# Binding a helix and its loops on a bacterial cytidylyltransferase

How do you cover a greasy surface without stranding the charges around it? That is our problem on bacterial 2-C-methyl-D-erythritol 4-phosphate cytidylyltransferase. One helix presents leucine, methionine and phenylalanine among acidic side chains and a lysine, while nearby loops add a tyrosine and more polar groups.

Here is the target: MTTVAIIPAAGSGKRMQGGLSKQYLPVDGKMILLHTLSVFELSPDIDEIVLVAPEEDIPMIRQMIVEHRGMSKVRHVMAGGKQRQDSVRNGLAAVENQADIVLIHDAVRPFISENLIRLTVQEAEKHGAVAVGMPVKDTIKRVDPGGWIVETLNRQVLWMTQTPQAFKRSVIQEAYRRADEDQFYGTDDASLVERMGFRVKMIAASYANIKITTPEDLLMAEFLIKKHKVHNR

And our starting 84-residue minibinder: MKLLNLDLTKEDLKFFKKTLKRYKYAFKYGDLTSKEVEEFLVLLLRKLFKQQGKSEEDFEKFLKKHRKEVKKFFRKLIKKLYRE

The two are predicted to dock like this:
Amino acid sequence: MTTVAIIPAAGSGKRMQGGLSKQYLPVDGKMILLHTLSVFELSPDIDEIVLVAPEEDIPMIRQMIVEHRGMSKVRHVMAGGKQRQDSVRNGLAAVENQADIVLIHDAVRPFISENLIRLTVQEAEKHGAVAVGMPVKDTIKRVDPGGWIVETLNRQVLWMTQTPQAFKRSVIQEAYRRADEDQFYGTDDASLVERMGFRVKMIAASYANIKITTPEDLLMAEFLIKKHKVHNR
Amino acid sequence: MKLLNLDLTKEDLKFFKKTLKRYKYAFKYGDLTSKEVEEFLVLLLRKLFKQQGKSEEDFEKFLKKHRKEVKKFFRKLIKKLYRE
């Protein structure tokens, strides 16, 4: 069984303090992107990595991968598109027909565990489509455009979605083909699969699987990396 | 409000609490121990010291001098965080 990981890192989001895009900011002396890539490189459940990056950054990223001699699974560095969905579509174009499972994961979520990667791949093989997340613990309100509360949602059936999300190759390829044909943009990869009527299995991840988006997240990331070094010894 | 001889403003305190709430689920639901949460709180307090222009030596002297007060403050914050 062959599993290809697509890592979209082509976001044109706001630069953090210091003028660098989020994925290039250092945590414990190493770029966030390299922390994430290292987890996938070391995973026995990942065979190949397709990295998607801003076109202007590709020469730097290729040099970075060469200098990190242990990144042999990074087989492709693709140019990103206008939105995340376009970047993932570009990454999918590099996936060979022999790939059985495609796993998609945010470049700025470096705290994904090997156990969760393994479980996600296994459940995708079994069910065809898997997303990970955590149950909502806060009360969630639906609010109209005028700012009025319409209802309180039943949080017992609500989850916050994360990545990775994993799919049989044919399922995710068809979902992206239909989305492109319909010019439809979803909020995540699973939503494109859902709109085909294909069931997506939700499995539990970790509240520590944070997406690094703010300067405060860098402090937490430094702390979490120290914790992971202790656990990985 | 003057806290721990640090002269924390209301804005500093709001920032401190907002940051803790951001990681509420990671703290509350089993990914971090109370000791690990205290270690994070020390990192956050160190950041506030640096923002006031104080040196690393000043911060370490502050922690040594006010060890009991700092621990009491952190335990109070952790209790409040876990309550809601």
């Amino acid at each position: 069984m062959t599993t290809v990981a697509i890592i979209p890192a082509a976001g044109s989001g706001k630069r953090m303090q210091g003028g660098l895009s989020k994925q290039y900011l250092p945590v414990d002396g190493k770029m966030i992107l390299l922390h994430t890539l290292s987890v996938f490189e070391l995973s026995p459940d990942i065979d190949e990595i397709v990295l998607v990056a801003p076109e202007e950054d590709i020469p730097m990223i290729r040099q970075m991968i060469v200098e990190h001699r242990g990144m042999s699974k990074v087989r492709h560095v693709m140019a990103g598109g206008k939105q995340r969905q376009d970047s993932v579509r570009n990454g999918l174009a590099a996936v060979e027909n022999q790939a059985d499972i495609v796993l998609i994961h945010d470049a700025v979520r470096p705290f994904i565990s090997e156990n969760l990667i393994r479980l996600t791949v296994q459940e995708a093989e079994k069910h065809g489509a898997v997303a990970v997340g955590m149950p909502v613990k806060d009360t969630i309100k639906r609010v109209d455009p005028g700012g009025w509360i319409v209802e309180t949602l039943n949080r017992q059936v609500l989850w916050m979605t994360q990545t990775p999300q994993a799919f049989k190759r044919s399922v995710i390829q068809e979902a992206y083909r239909r989305a492109d044909e319909d010019q439809f943009y979803g909020t995540d990869d699973a939503s494109l699969v859902e709109r085909m009527g294909f069931r997506v299995k939700m499995i539990a991840a970790s509240y520590a699987n944070i997406k690094i988006t703010t300067p405060e997240d860098l402090l937490m990331a430094e702390f979490l990396i120290k914790k992971h070094k202790v656990h990985n010894r | 409000m003057k806290l721990l001889n640090l002269d924390l403003t209301k804005e500093d305190l709001k920032f401190f609490k907002k940051t803790l709430k951001r990681y509420k689920y990671a703290f509350k639901y089993g990914d971090l121990t109370s000791k690990e949460v205290e270690e994070f709180l020390v990192l956050l307090l160190r950041k506030l010291f640096k923002q006031q222009g104080k040196s690393e030596e000043d911060f370490e002297k502050f922690l040594k001098k006010h060890r009991k007060e700092v621990k009491k403050f952190f335990r109070k914050l952790i209790k409040k965080l876990y309550r809601e």

Every structure and outcome here is a model's prediction, not a laboratory measurement. Each candidate is made from, and compared with, the best design so far, the incumbent. Mutations are always in the binder; the residues they contact are the target's.

## The two contacting helices

We begin with F15R, A26G, D31Y and E39W. Phe15 rests on Glu216, while Ala26, Asp31 and Glu39 only graze Tyr207, Lys227 and Phe223, respectively. This candidate scores below the start and has no reliable pose. Lost phenylalanine packing or a helix loosened by glycine may be responsible.

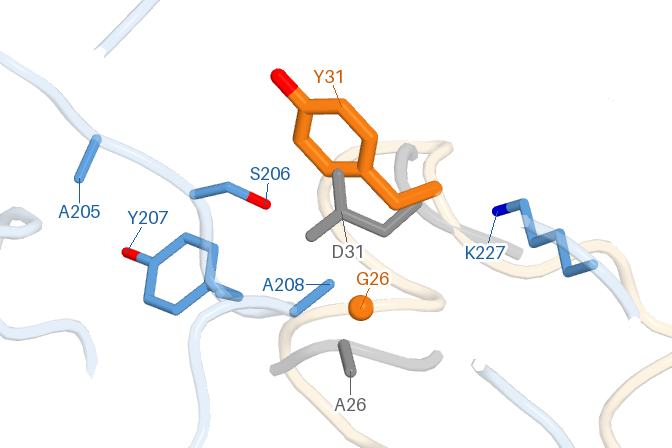
D31Y and A26G on the earlier pose near Lys227 and Tyr207, with old side chains gray, new ones orange and target residues blue. The close-ups each come from a single predicted structure, whose polar contacts are dashed; the text counts only contacts that most of the models share.

Next come R22Y, Y23N, L43Y and L44F. Arg22 hydrogen-bonds to Thr213 and Thr214 and pairs with Asp217, which Tyr23 also engages. Leu43 and Leu44 cover Phe223 and Leu219. The candidate is predicted to bind worse. Its placement is uncertain, perhaps because that polar network is disrupted.

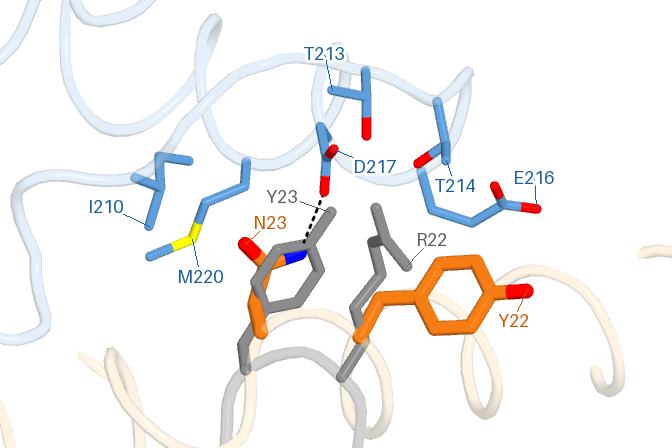
Y23N and R22Y beside target Thr213, Thr214 and Asp217.

Now consider F27L and Y29F. Phe27 lies against Met220, and Tyr29 against Lys137 and Tyr207. The pair scores below the incumbent, without a dependable pose. Even conservative changes may spoil the fit, though we cannot say which matters.

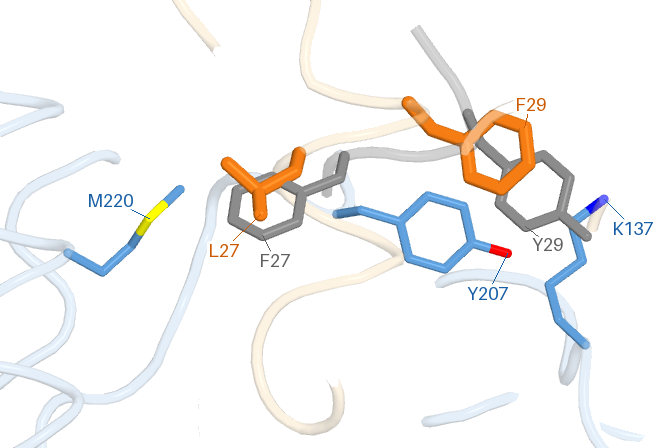
Y29F and F27L with target Lys137, Tyr207 and Met220.

## The acidic patch and neighboring loops

Y23H and Y25N replace two tyrosines. Tyr23 touches Met220 and hydrogen-bonds to Asp217 and nearby backbone; Tyr25 bonds to Asp138 and touches Lys137 and Tyr207. This candidate is predicted to bind better and becomes the incumbent.

His23 keeps an Asp217 bond and Met220 packing, and reaches Ile210. Asn25 releases Asp138, while Lys18 gains contact with Glu216, and Leu43 with Leu219. Smaller polar side chains may let the helices settle more comfortably.

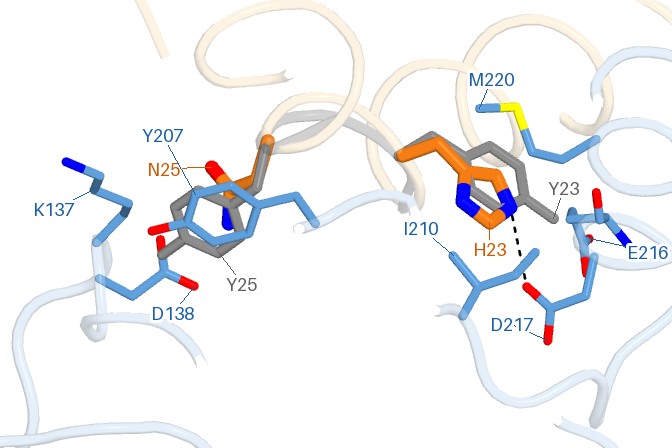
Y23H and Y25N among target Asp138, Tyr207, Ile210 and Asp217.

From there we try A26M and L32Q. Ala26 now rests on Tyr207, and Leu32, in the binder's loop, on Phe223 and Lys227. We expect a much weaker binder, and no clear pose emerges. Methionine may fit poorly, or glutamine may sacrifice nonpolar contact.

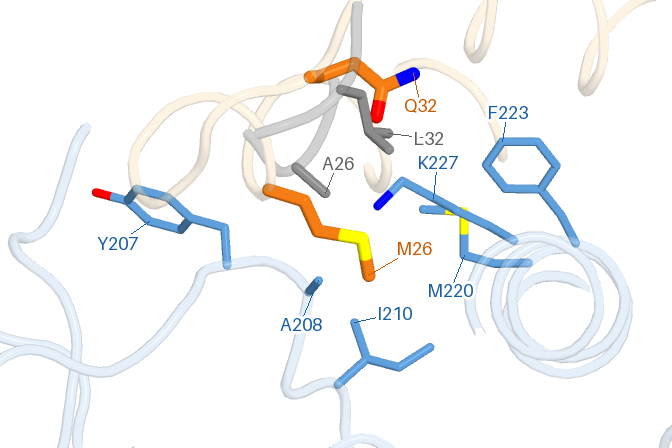
A26M and L32Q on the earlier pose, near target Tyr207 and Phe223.

Take K18P, R22L, L32K and L44E. Lys18 and Arg22 form salt bridges with Glu216 and Asp217, while the leucines cover Phe223 and Leu219. The candidate scores far below the incumbent and cannot be placed reliably. Plausibly, proline distorts the helix just as both acids lose their positive partners.

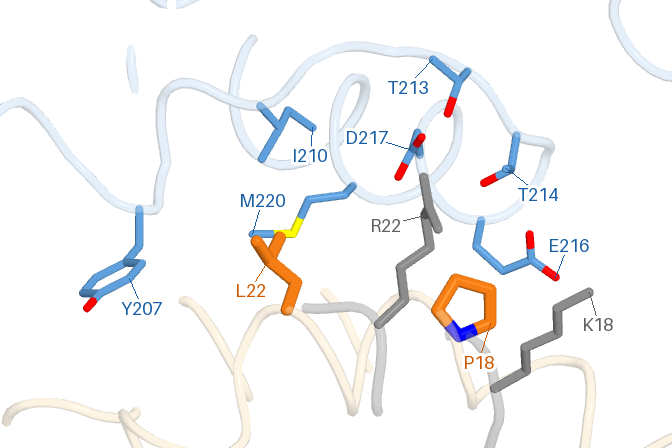
R22L and K18P on the earlier pose, facing target Glu216 and Asp217.

What about K18R and A26I? Lys18 pairs with Glu216, and Ala26 touches only Tyr207. This candidate is expected to be a much stronger binder, so both mutations carry forward.

Arg18 preserves the salt bridge, and Ile26 spans Tyr207, Ala208 and Met220, although His23 loses Ile210. Isoleucine probably fills space between the target's loop and helix, but arginine may share the credit.

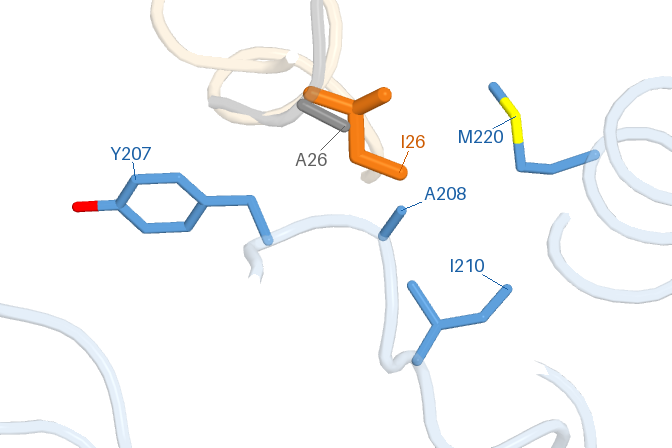
A26I amid target Tyr207, Ala208, Ile210 and Met220.

Next are H23L and E36D. His23 hydrogen-bonds to Asp217 and the Glu216 backbone; Glu36 leans on Lys227. Predicted binding is far worse. Leu23 retains only Met220 packing, while Asp36 touches Phe223 and forms a salt bridge with Lys227. The likely cost is histidine's hydrogen bonding, which a hydrocarbon side chain cannot replace.

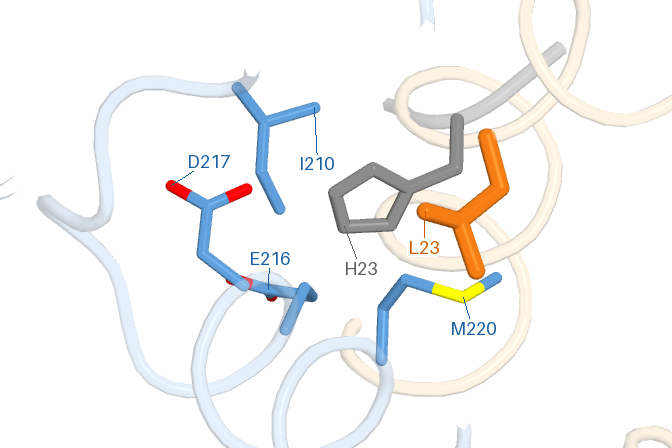
H23L beside target Glu216, Asp217 and Met220.

## Along the target helix

R18E, L32K, E39R and L44V arrive together. Arg18 pairs with Glu216, Leu32 contacts Phe223 and Lys227, Glu39 brushes Phe223, and Leu44 meets Leu219. The result scores far below the incumbent, with no trustworthy pose. Repulsion between the new Glu18 and target Glu216 is one possible cause.

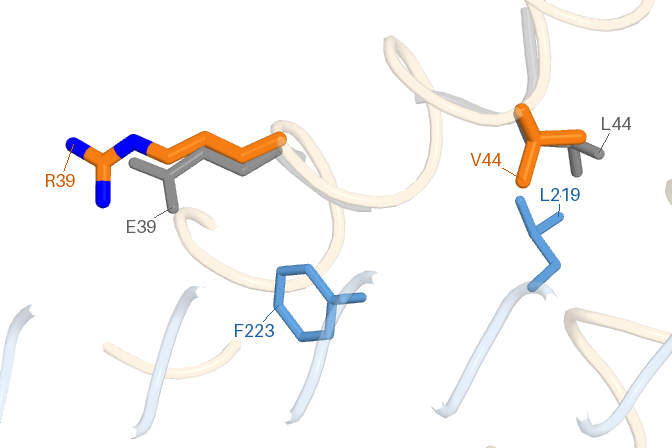
E39R and L44V on the earlier pose, near target Phe223 and Leu219.

Now we combine Y29V, E36D, F40M and L44K. Tyr29 contacts Lys137 and Tyr207, Glu36 meets Lys227, and Phe40 covers Met220 and Phe223, sharing Leu219 with Leu44. This is predicted to bind much worse. Its position is unresolved; removing two rings and adding charge beside Leu219 could undermine packing.

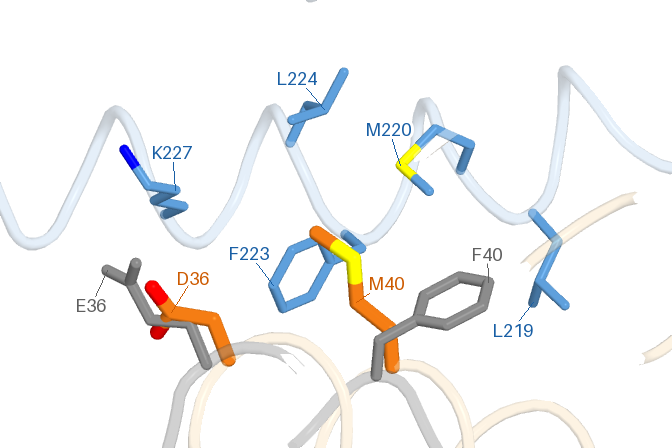
F40M and E36D on the earlier pose, along target Met220, Phe223 and Lys227.

Consider F27N, Y29F, L32F and F40Y. Phe27 and Phe40 share Met220, Tyr29 lies on Lys137 and Tyr207, and Leu32 touches Phe223. The candidate scores far below the incumbent and finds no convincing pose. Added polar groups may be costly to bury around Met220.

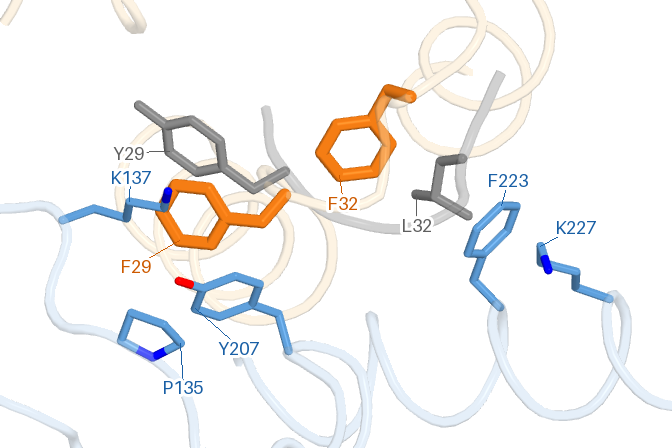
Y29F and L32F on the earlier pose, by target Lys137, Tyr207 and Phe223.

## The binder's second helix

R18Y and H23K alter the salt bridge to Glu216 and the histidine bonded to Asp217. We expect a far weaker binder, and its placement is unclear. Lysine beside an acid sounds attractive, but it may miss histidine's geometry, and tyrosine cannot replace arginine's charge.

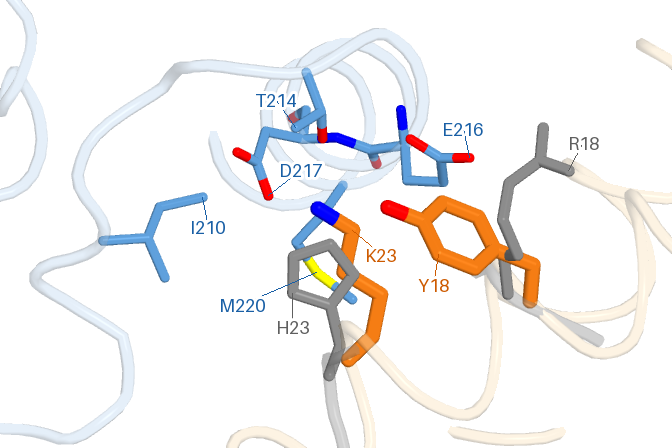
H23K and R18Y on the earlier pose, opposite target Glu216 and Asp217.

With F15K and N25W, we change a ring resting on Pro215 and Glu216 and an asparagine touching Tyr207. Binding is predicted to be much worse. Trp25 contacts Lys137 and Tyr207, but Lys15 finds no lasting partner. Losing the phenylalanine packing may explain this, although tryptophan's bulk could contribute.

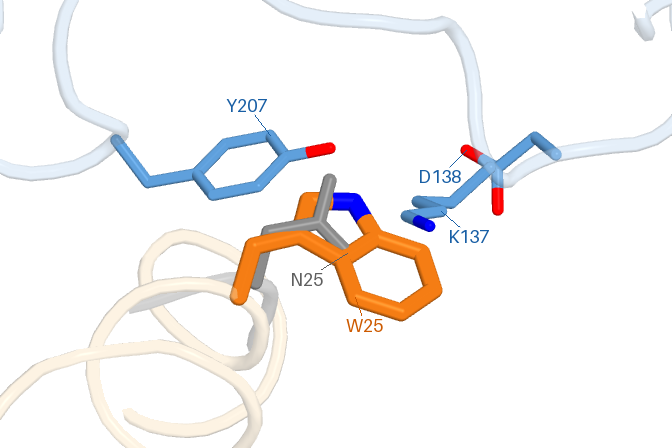
N25W near target Lys137, Asp138 and Tyr207.

Then come R22H, N25R, E36S and F40N. Arg22 engages Thr213, Thr214 and Asp217; Asn25 touches Tyr207, Glu36 touches Lys227, and Phe40 covers the hydrophobic face. This scores far below the incumbent, with no settled pose. It probably weakens the polar network and nonpolar packing at once.

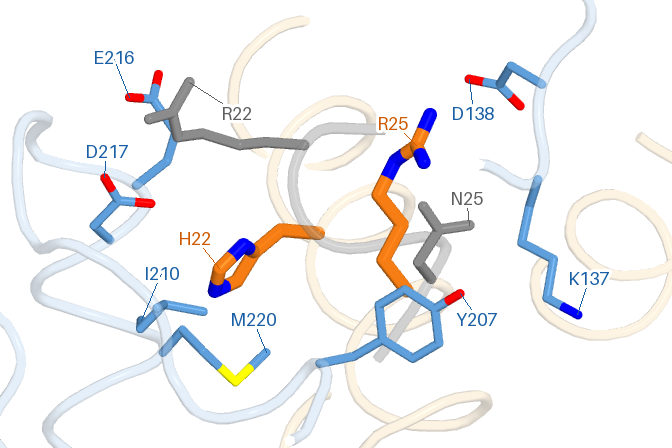
R22H and N25R on the earlier pose, near target Tyr207 and Asp217.

## The hydrophobic face and its rim

E36A and L44K change the residues lying against Lys227 and Leu219. The candidate is expected to be a much weaker binder. It adopts a different pose, with Ala36 on target Gln63 and Lys44 salt-bridged to target Glu56. A charge facing Leu219 may disfavor the original arrangement.

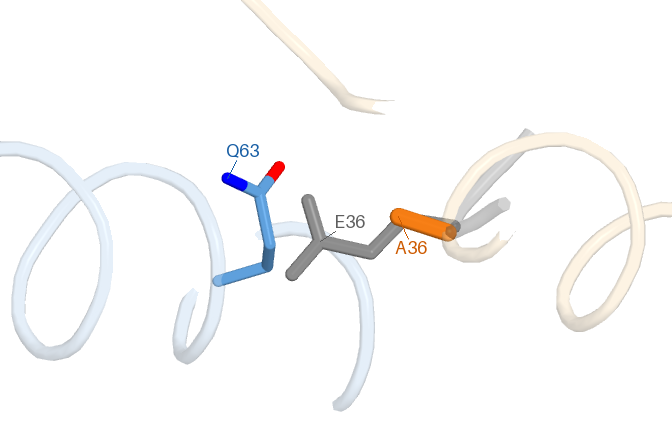
E36A near target Gln63, with the old binder laid onto the new pose.

Now take L6R, E36D, L43H and L44V. Leu6 has no persistent target contact, Glu36 touches Lys227, Leu43 covers Leu219 and Phe223, and Leu44 meets Leu219. This candidate scores above the incumbent and replaces it.

Asp36 forms a salt bridge with Lys227, as does Glu39, which also packs against Phe223. His43 keeps both packing partners and hydrogen-bonds to the Leu219 backbone. Val44 still touches Leu219, and Arg6 stays uninvolved. Arg22 gains Glu216, while Leu32 eases off Phe223 and Phe40 leaves Leu219. The added polar contacts plausibly help, but no mutation is isolated.

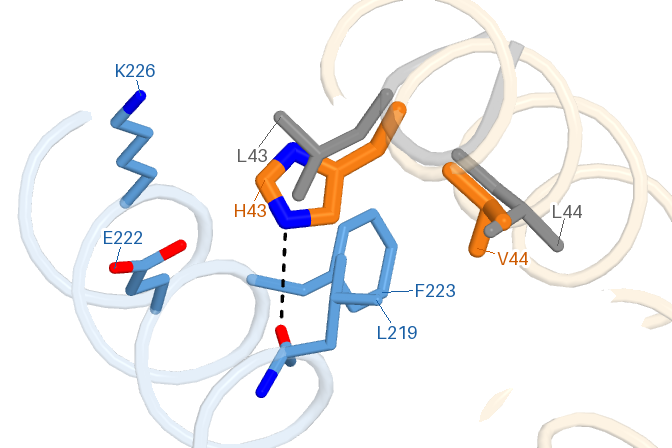
L43H and L44V beside target Leu219, Glu222 and Phe223.

We turn to I26L, Y29R, L32H and F40Y. Ile26 spans Tyr207, Ala208 and Met220; Tyr29 contacts Lys137 and Tyr207; Leu32 skims Phe223 and Leu224; Phe40 covers Met220 and Phe223. The candidate is predicted to bind far worse and lacks a reliable pose. Arginine may repel Lys137, and packing around Met220 may suffer.

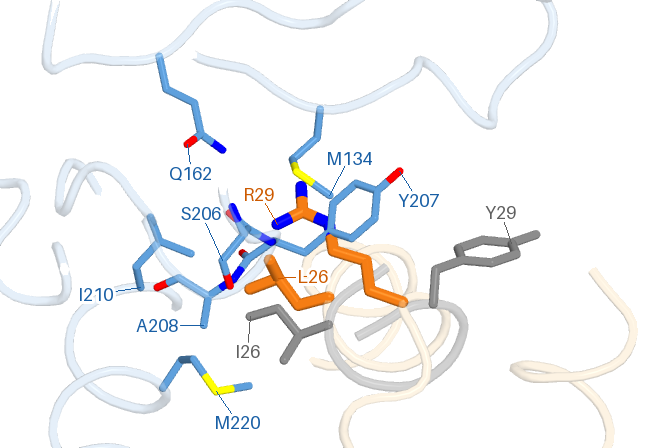
I26L and Y29R on the earlier pose, near target Tyr207, Ala208 and Met220.

## What this surface asks of a binder

The best design carries L6R, K18R, Y23H, Y25N, A26I, E36D, L43H and L44V. It scores far above the start, with a confidently predicted interface.

Its sequence is: MKLLNRDLTKEDLKFFKRTLKRHKNIFKYGDLTSKDVEEFLVHVLRKLFKQQGKSEEDFEKFLKKHRKEVKKFFRKLIKKLYRE

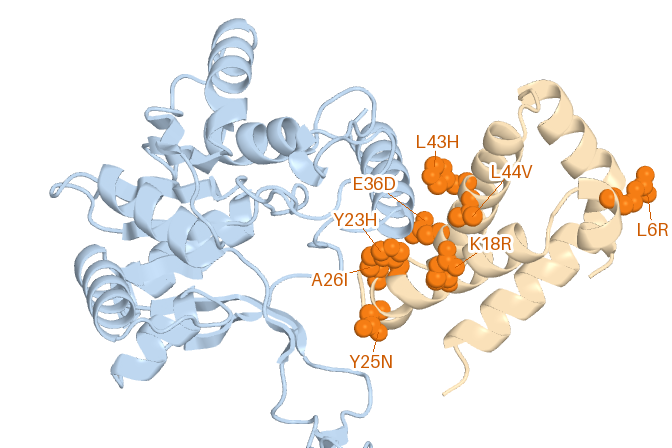
The final complex, with the target pale blue, the binder pale orange and side chains changed from the start as orange spheres.

At the acidic patch, the predictions favor Arg18 facing target Glu216, Arg22 engaging target Thr213, Thr214 and Asp217, and a hydrogen-bonding His23. They favor nonpolar cover from Phe15 over target Pro215, and from Ile26, Phe27 and Phe40 around target Met220, with a compact Asn25 and aromatic Tyr29 against the loops.

Along the rim, they favor acids at binder positions 36 and 39 for target Lys227, a histidine at 43 that both packs and hydrogen-bonds, and leucine or valine at 44.

They disfavor candidates that put charge at 15 or 44, remove the positive charge at 18, or replace Arg22, Tyr29 or Phe40. Because these mutations always come in groups, each preference remains an inference.